# A minibinder against a bacterial Lipo-like protein

The target is a bacterial Lipo-like protein, or possibly one domain of it: MQTNSASVTGTVSYLPRIAMPPSAILEVTLVDVSRADAPAIILASQGAIFGDRQVPIPFELVYDPGQIDPRFSYAVQARIIVEGQLRFITTTRFPVITQGNPTEVEVRVDLVSQ

The starting minibinder has 75 residues: QKNINFDYYYDDLDPKLIRSIARAFLKNMKKEGINVEEYSDEALRDIISQFPPGLFSPKVVKRIAEIIKEVFKNQ

Co-folded model of the target and the binder:
Amino acid sequence: MQTNSASVTGTVSYLPRIAMPPSAILEVTLVDVSRADAPAIILASQGAIFGDRQVPIPFELVYDPGQIDPRFSYAVQARIIVEGQLRFITTTRFPVITQGNPTEVEVRVDLVSQ
Amino acid sequence: QKNINFDYYYDDLDPKLIRSIARAFLKNMKKEGINVEEYSDEALRDIISQFPPGLFSPKVVKRIAEIIKEVFKNQ
């Protein structure tokens, strides 16, 4: 079965002027956030090690547009993990795709550990 | 892109880290005009568990939500 594909693109960044070590892990996910009382449905994900990169780090989340319901809410989420410890997370919604929202977003993560 | 393990849960967290997470959520909810007290405890926990999904255990989500409401009342 041939699937059509579309993508959500953008960057992940944070405000604090903190460089990540090469071993830091960035995880970015496209999620159906319509149902607060059920497990989140992940439509796409991308993981990457920082390596020589620092924020802003570009991402591309490829998804099947046939899985999109225009009545539903979709968002991009991200986290940064260093040596198994959570350092940054998204704590606000970055909506995409439906309800007049874009497919290119700049995602901000917030420091939650130092 | 290299594979990353998504089954990583935080089942128990340093209380300072939990409070830091709660403050970050509250700060962004306030910027969006969200009145935390208008949400049931369950609705608030569900919101937290979706950002990002699968990161926190239900016990940790419950603690984050409690602290969000506690900090909101003290502002």
């Amino acid at each position: 079965m041939q699937t059509n594909s579309a993508s959500v693109t953008g960057t992940v960044s944070y405000l604090p002027r903190i460089a990540m070590p090469p071993s830091a892990i960035l995880e970015v996910t496209l999620v159906d956030v319509s149902r607060a009382d059920a497990p989140a449905i992940i439509l796409a994900s991308q993981g990457a090690i920082f390596g020589d990169r620092q924020v802003p780090i570009p991402f591309e989340l490829v998804y099947d547009p046939g899985q999109i319901d225009p009545r539903f809410s979709y968002a991009v989420q991200a986290r940064i993990i260093v040596e198994g410890q959570l350092r940054f997370i998204t704590t606000t919604r970055f909506p995409v795709i439906t309800q007049g929202n874009p497919t290119e977003v700049e995602v901000r993560v917030d420091l939650v550990s130092q | 892109q290299k594979n990353i393990n998504f089954d990583y849960y935080y089942d128990d967290l340093d209380p300072k880290l939990i409070r830091s997470i709660a403050r970050a959520f509250l700060k962004n909810m306030k910027k969006e005009g969200i009145n935390v007290e208008e949400y049931s405890d369950e609705a608030l926990r569900d919101i937290i568990s979706q950002f990002p999904p699968g990161l926190f255990s239900p016990k940790v989500v419950k603690r984050i939500a409690e602290i969000i409401k506690e900090v909101f009342k003290n502002q």

The site spans several of the target's strands and the loops beside them. The strands offer hydrophobic side chains, including Val31, Ile42, Leu86 and Ile89, alongside polar Gln77 and charged Arg79 and Arg108. The loops contribute Ala36 through Ala40, Thr90 through Arg93, and the tail around Val112.

All structures and outcomes here come from a structural model, so they are plausible predictions that no experiment has checked. Each design is made from, and compared with, the best one so far, called the parent sequence.

## The binder's loops and first helix

The first design changes binder Tyr10 to His, in the N-terminal loop. The starting binder cannot be placed reliably on the target, so the tyrosine has no contacts to describe. With this substitution, the binder is predicted to hold the target more loosely. Its position remains uncertain, leaving no structural explanation, and Tyr10 stays.

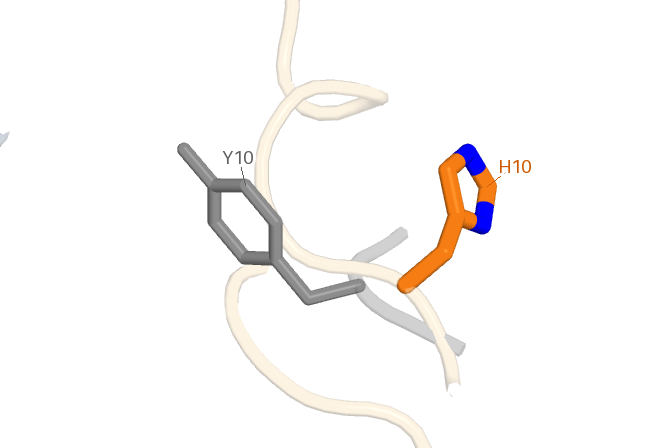
Binder Tyr10 to His, with the old side chain gray and the new one orange; target residues, blue in the close-ups, are too distant to appear here. Only one of the repeated predictions is pictured each time, with dashes for its possible hydrogen bonds; the text follows the consensus of the predictions, so the two can differ.

The next design pairs binder Ser20 to Gly, in the first helix, with Pro52 to Gln, in the loop after the second helix. Neither old residue has a defined partner. Predicted affinity stands far above that of the parent sequence, and both substitutions are carried forward. The binder now docks, with its Gln52 lying against target Gln77 and hydrogen bonding to Gln77, Thr90 and the Thr90 backbone. Binder Gly20 only grazes target Leu111, Val112 and Ser113. An amide can form bonds that proline cannot, and glycine may make room for the target's tail, but the two contributions cannot be separated.

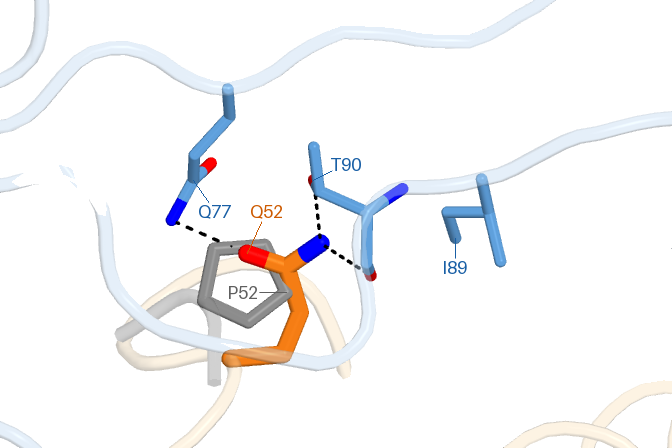
Binder Pro52 to Gln beside target Gln77, Ile89 and Thr90, with the old binder overlaid on the new pose.

Binder Tyr8 to Gly removes a loop side chain that rests on target Thr29, Val31 and Ile42 and hydrogen bonds to Gln77, while its backbone bonds to Arg79. Here the substitution sharply lowers predicted binding. Glycine merely brushes Arg79, and a backbone bond to that arginine passes from binder Asp7 to Asn5. Losing the ring's packing is a likely cause, perhaps compounded by a more flexible loop.

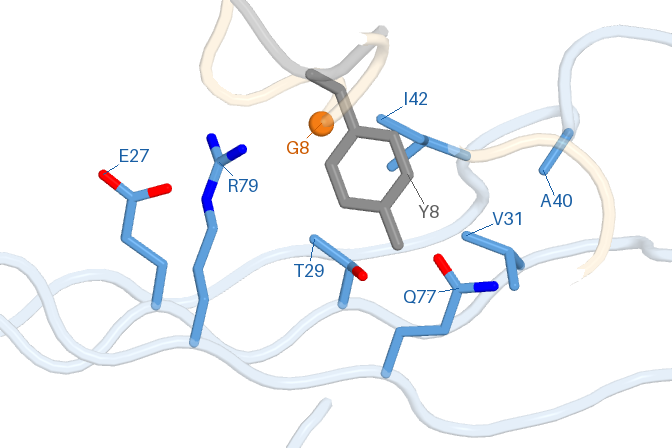
Binder Tyr8 to Gly among target Thr29, Val31, Ile42, Gln77 and Arg79.

Binder Phe56 to Tyr adds a hydroxyl to a loop ring that leans on target Ile89. Next to the parent sequence, this variant is expected to bind much worse. It has no dependable docked position. The hydroxyl may be costly to bury, either at the interface or within the binder, though there are no contacts to check that against.

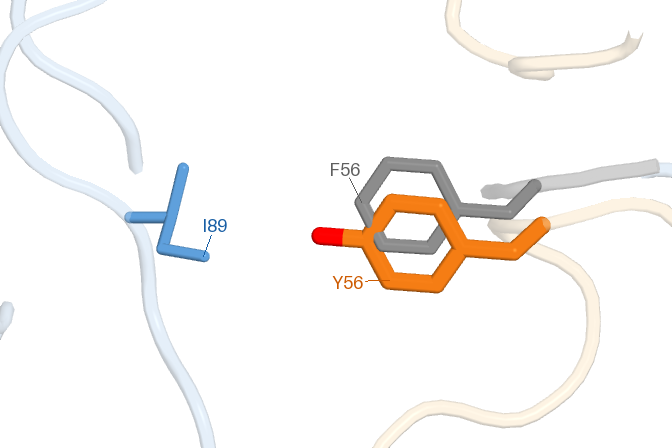
Binder Phe56 to Tyr next to target Ile89.

In the binder's first helix, Ala24 to Leu comes together with Phe25 to Gln. The alanine lightly touches target Thr91, Asp110 and Leu111, and the phenylalanine sits on Thr91. Relative to the parent sequence, modelled binding deteriorates greatly. The binder again loses its defined placement. Leucine might crowd the target, or glutamine might fail to replace the ring's packing, and neither can be blamed alone.

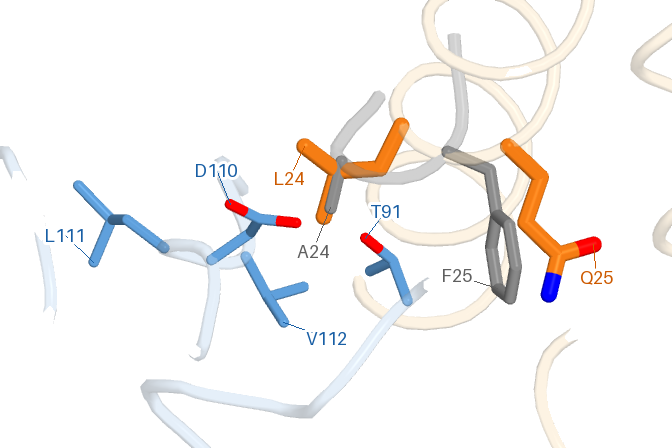
Binder Ala24 to Leu and Phe25 to Gln, facing target Thr91, Asp110, Leu111 and Val112.

Binder Asn3 to Ser alters a loop residue with no lasting target contact. The design is predicted to bind about as tightly as the parent sequence, which is retained. Serine just reaches target Gly47, consistent with a peripheral position where either small polar residue will do.

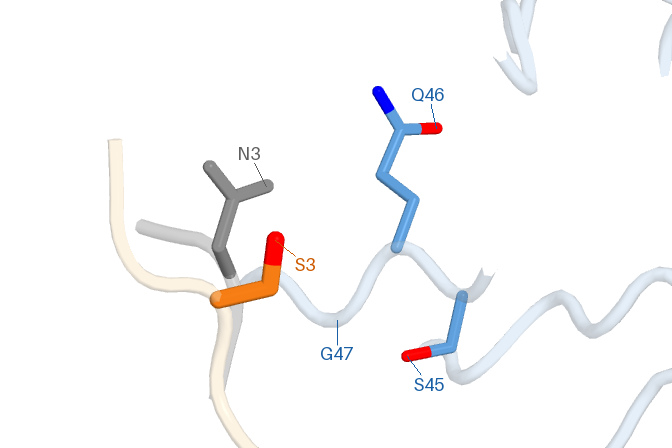
Binder Asn3 to Ser near target Ser45, Gln46 and Gly47.

## The target's threonine loop and neighbouring strands

Binder Phe51 to Leu falls at the end of the second helix, where the ring lies against target Thr91 and Thr92 and the backbone hydrogen bonds to that of Arg93. Computed affinity rises above that of the parent sequence, and Leu51 is adopted. Leucine keeps the Thr92 contact and the backbone bond but gives up Thr91, while binder Ile4, Phe6 and Tyr10 each lose some packing. These losses do not explain the gain; possibly a smaller side chain lets the helix end sit more comfortably.

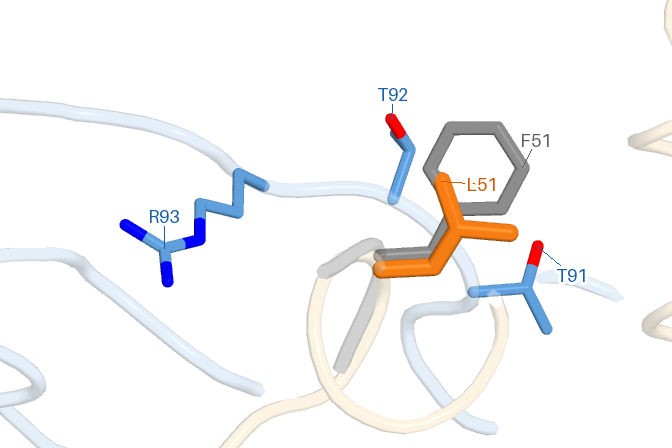
Binder Phe51 to Leu against target Thr91, Thr92 and Arg93.

Binder Tyr8 to Val replaces the ring that covers target Thr29, Val31 and Ile42 and bonds to Gln77. This lowers predicted binding by a wide margin. Valine reaches only Ile42, and binder Gln52 also loses its hydrogen bond to Gln77, while gaining packing against target Thr90 and Thr91. Hydrophobicity alone seems insufficient without tyrosine's reach or its hydroxyl.

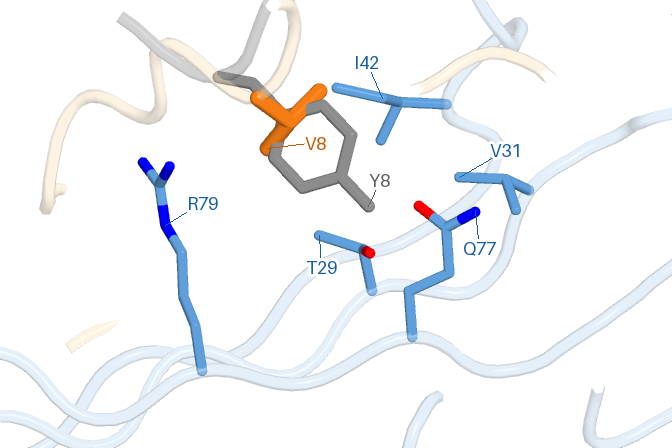
Binder Tyr8 to Val with target Thr29, Val31, Ile42, Gln77 and Arg79.

Binder Asp11 to Ile makes a loop position hydrophobic where the aspartate has no consistent target partner. Compared with the parent sequence, the variant is modelled to bind far worse. Isoleucine settles against target Arg79, and the pose shifts. Binder Tyr10 trades its Arg79 hydrogen bond for packing on target Ala38 and Pro39, and binder Tyr8 loses its Val31 contact and Gln77 bond. A new bond from binder Asn28 to target Arg108 apparently cannot offset the disturbed loop.

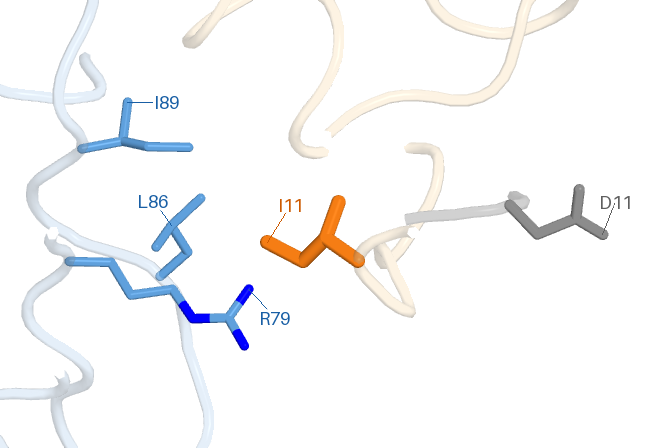
Binder Asp11 to Ile near target Arg79, Leu86 and Ile89, with the old binder overlaid on the new pose.

Binder Tyr8 to Gly recurs, now alongside Leu51, with the tyrosine still contacting target Thr29, Val31, Ile42 and Gln77. Predicted binding deteriorates severely relative to the parent sequence. Only a glancing contact with target Arg79 remains at this position, and binder Pro53 comes off target Arg93. The missing ring is again the simplest explanation.

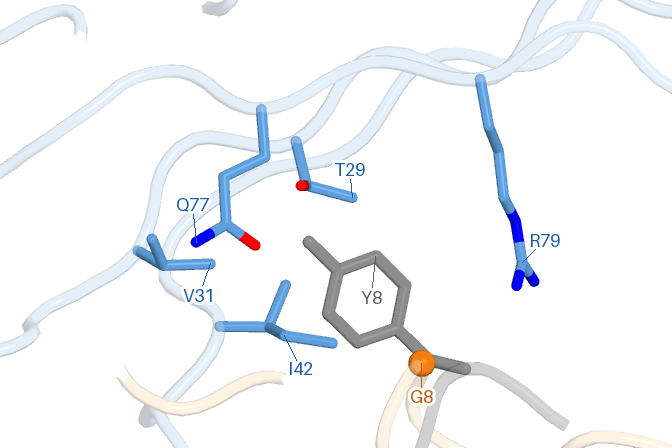
Binder Tyr8 to Gly beside target Thr29, Val31, Ile42, Gln77 and Arg79.

Binder Pro53 to Glu changes a loop residue that nestles against target Val33, Ala36 and Arg93 and hydrogen bonds through its backbone to Gln77. The resulting binder is predicted to attach much more loosely. No reliable pose emerges. Proline probably both shapes this loop and suits the nonpolar valine and alanine, roles that a flexible, charged glutamate would fill poorly.

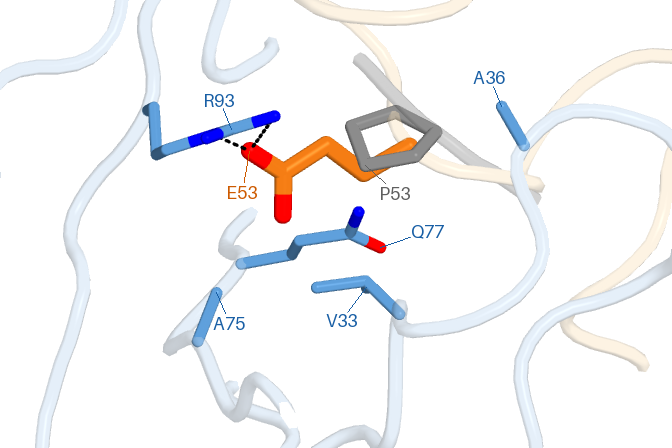
Binder Pro53 to Glu with target Val33, Ala36, Ala75, Gln77 and Arg93.

In the same loop, binder Leu55 to Arg puts a charge where leucine rests on target Ile89. Expected affinity stands above that of the parent sequence, so Arg55 is carried forward. Arginine keeps the Ile89 contact but approaches target Arg79, a pairing of like charges that would ordinarily be unfavorable. Elsewhere, binder Asn28 gains a hydrogen bond to target Arg108, and binder Gln52 exchanges its bonds to Gln77 and the Thr90 backbone for packing on Thr90 and Thr91. The benefit may lie in this wider adjustment, as the local contacts do not account for it.

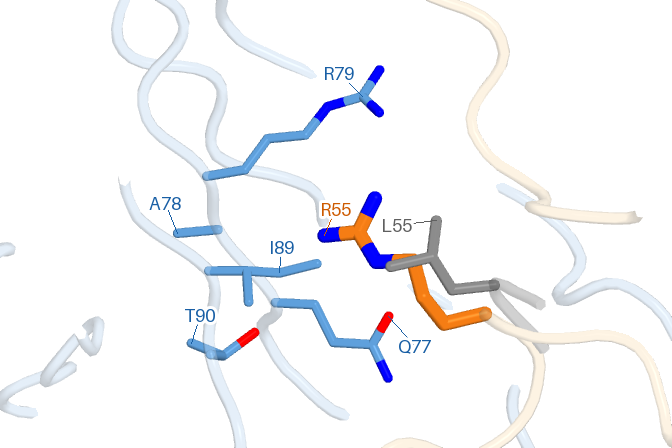
Binder Leu55 to Arg among target Gln77, Ala78, Arg79, Ile89 and Thr90.

## Packing around target Ile81, Pro39 and Thr92

Binder Phe6 to Asn swaps out a loop ring that contacts target Ile25 and Ile81. Here predicted binding holds roughly steady, and the parent sequence keeps Phe6. Asparagine finds no stable partner, which suggests that this hydrophobic contact contributes little overall.

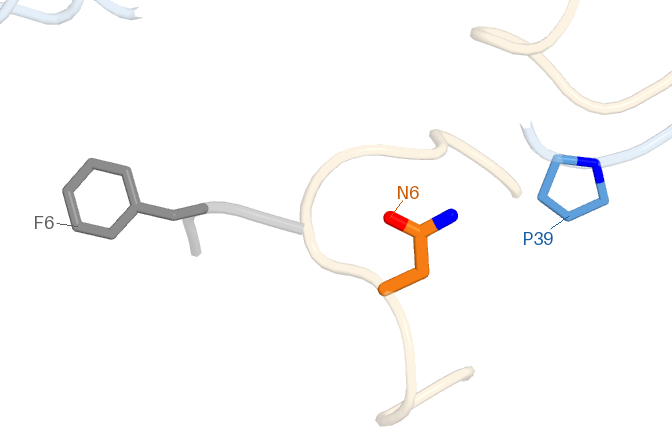
Binder Phe6 to Asn with target Pro39, the old binder overlaid on the new pose.

Binder Tyr9 to Phe takes the hydroxyl off a loop ring lying against target Pro39. The variant is expected to bind about as well as the parent sequence and is not adopted. Phenylalanine keeps Pro39 and adds target Ala38, so the hydroxyl appears dispensable.

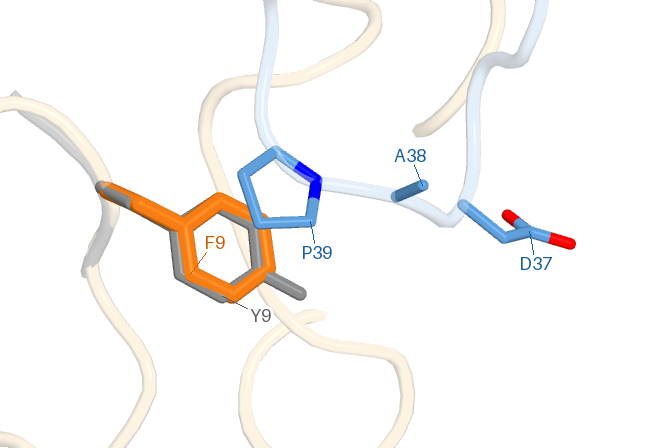
Binder Tyr9 to Phe beside target Asp37, Ala38 and Pro39.

Binder Leu51 to Gln revisits the helix end that touches target Thr92 and bonds to the Arg93 backbone. Computed binding is essentially unchanged, and Leu51 stays. Glutamine loses the Thr92 packing but preserves the backbone bond. Since leucine and glutamine fare alike and phenylalanine worse, avoiding bulk may matter more here than hydrophobicity.

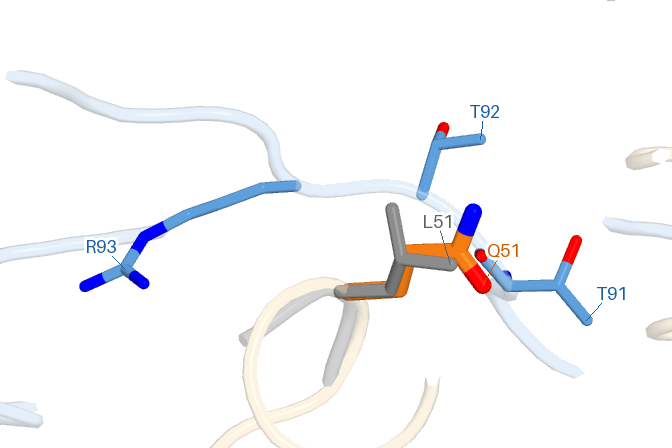
Binder Leu51 to Gln against target Thr91, Thr92 and Arg93.

## The target's tail and the Arg79 surface

Binder Gly20 to Ser is combined with Phe25 to His in the first helix. The glycine skims target Leu111, Val112 and Ser113, while the phenylalanine rests on Thr91. This design is predicted to bind far more loosely than the parent sequence. Serine packs against Val112 and Ser113 and bonds to the Ser113 backbone, and histidine keeps Thr91. However, binder Leu51 loses its backbone bond to target Arg93, and binder Ile21 and Gln52 stop packing on target Leu86 and Gln77, respectively. Serine may engage the tail at the expense of the wider fit, although histidine could equally be responsible.

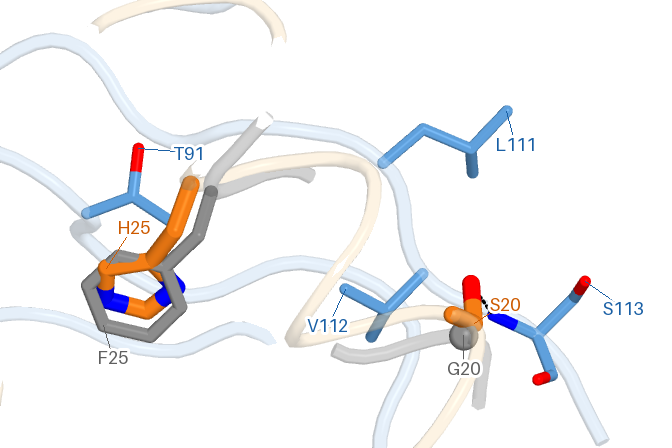
Binder Gly20 to Ser and Phe25 to His, facing target Thr91, Leu111, Val112 and Ser113.

Binder Tyr8 to Gly is now made with Arg55 present, where the ring contacts target Thr29, Val31, Ala40, Ile42 and Gln77 and hydrogen bonds to Gln77. Modelled affinity falls far below that of the parent sequence. Glycine scarcely reaches target Arg79, and binder Asp7 and Gln50 lose their backbone bonds to target Arg79 and Arg93, respectively. New contacts from binder Ile4, Asn5 and Arg55 seem unable to make up for the ring.

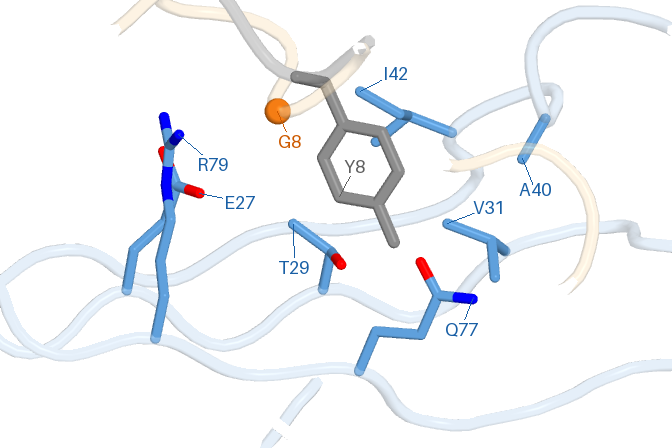
Binder Tyr8 to Gly among target Thr29, Val31, Ala40, Ile42, Gln77 and Arg79.

Binder Arg55 to Lys conserves the charge of a residue lying on target Ile89, close to Arg79. Here the substitution greatly lowers predicted binding, and Arg55 is retained. Lysine has the same neighbours, and the only contact lost is between binder Ile21 and target Val112, which hardly explains so large a drop. Positive charge alone appears insufficient; arginine's flat guanidinium group may be better tolerated beside another arginine.

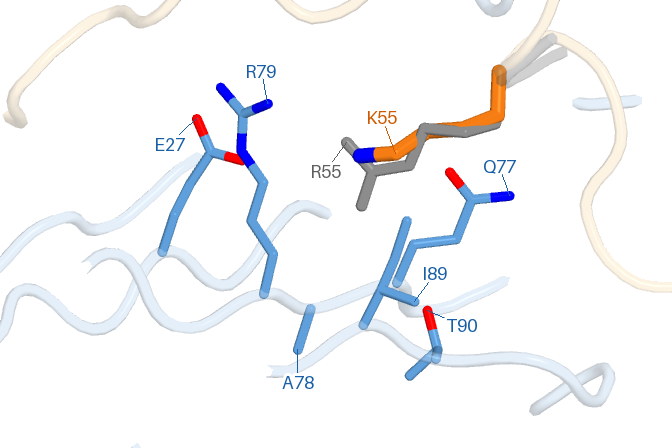
Binder Arg55 to Lys near target Glu27, Gln77, Arg79, Ile89 and Thr90.

## The whole interface

The best design carries Ser20 to Gly, Phe51 to Leu, Pro52 to Gln and Leu55 to Arg, and is predicted to bind far better than the starting binder.

Its sequence is: QKNINFDYYYDDLDPKLIRGIARAFLKNMKKEGINVEEYSDEALRDIISQLQPGRFSPKVVKRIAEIIKEVFKNQ

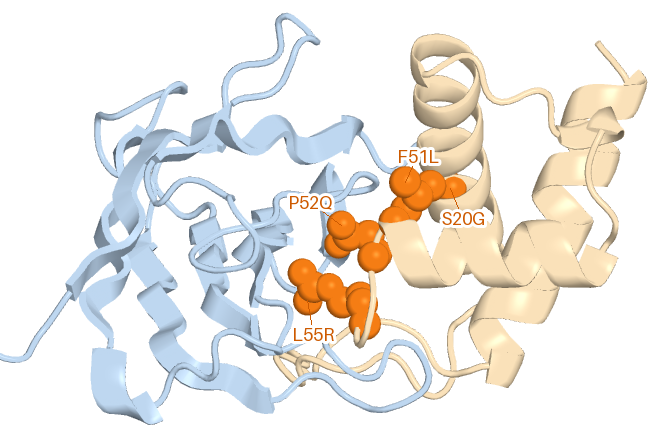
The final complex, with the target pale blue, the binder pale orange and the side chains that differ from the start as orange spheres.

The predictions favor a binder that grips this site with two loops. In the N-terminal loop, they call for tyrosine at position 8, spanning target Thr29, Val31 and Ile42 and bonding to Gln77, while binder Tyr10 and the Asp7 backbone bond to target Arg79. In the other loop, they favor Pro53 against target Val33 and Ala36, arginine over leucine or lysine at 55, and phenylalanine over tyrosine at 56. Glutamine at 52, against the target's threonine loop, is favored together with glycine at 20, though neither was tested alone.

Binder position 51 seems to need a moderately sized side chain, with its backbone bonded to target Arg93, while positions 3, 6 and 9 tolerate the substitutions tried. The predictions argue against a small residue at 8, histidine at 10, isoleucine at 11 and glutamate at 53. They also disfavor enlarging position 20 or 24 while making Phe25 polar, where the binder's first helix meets target Thr91 and the tail.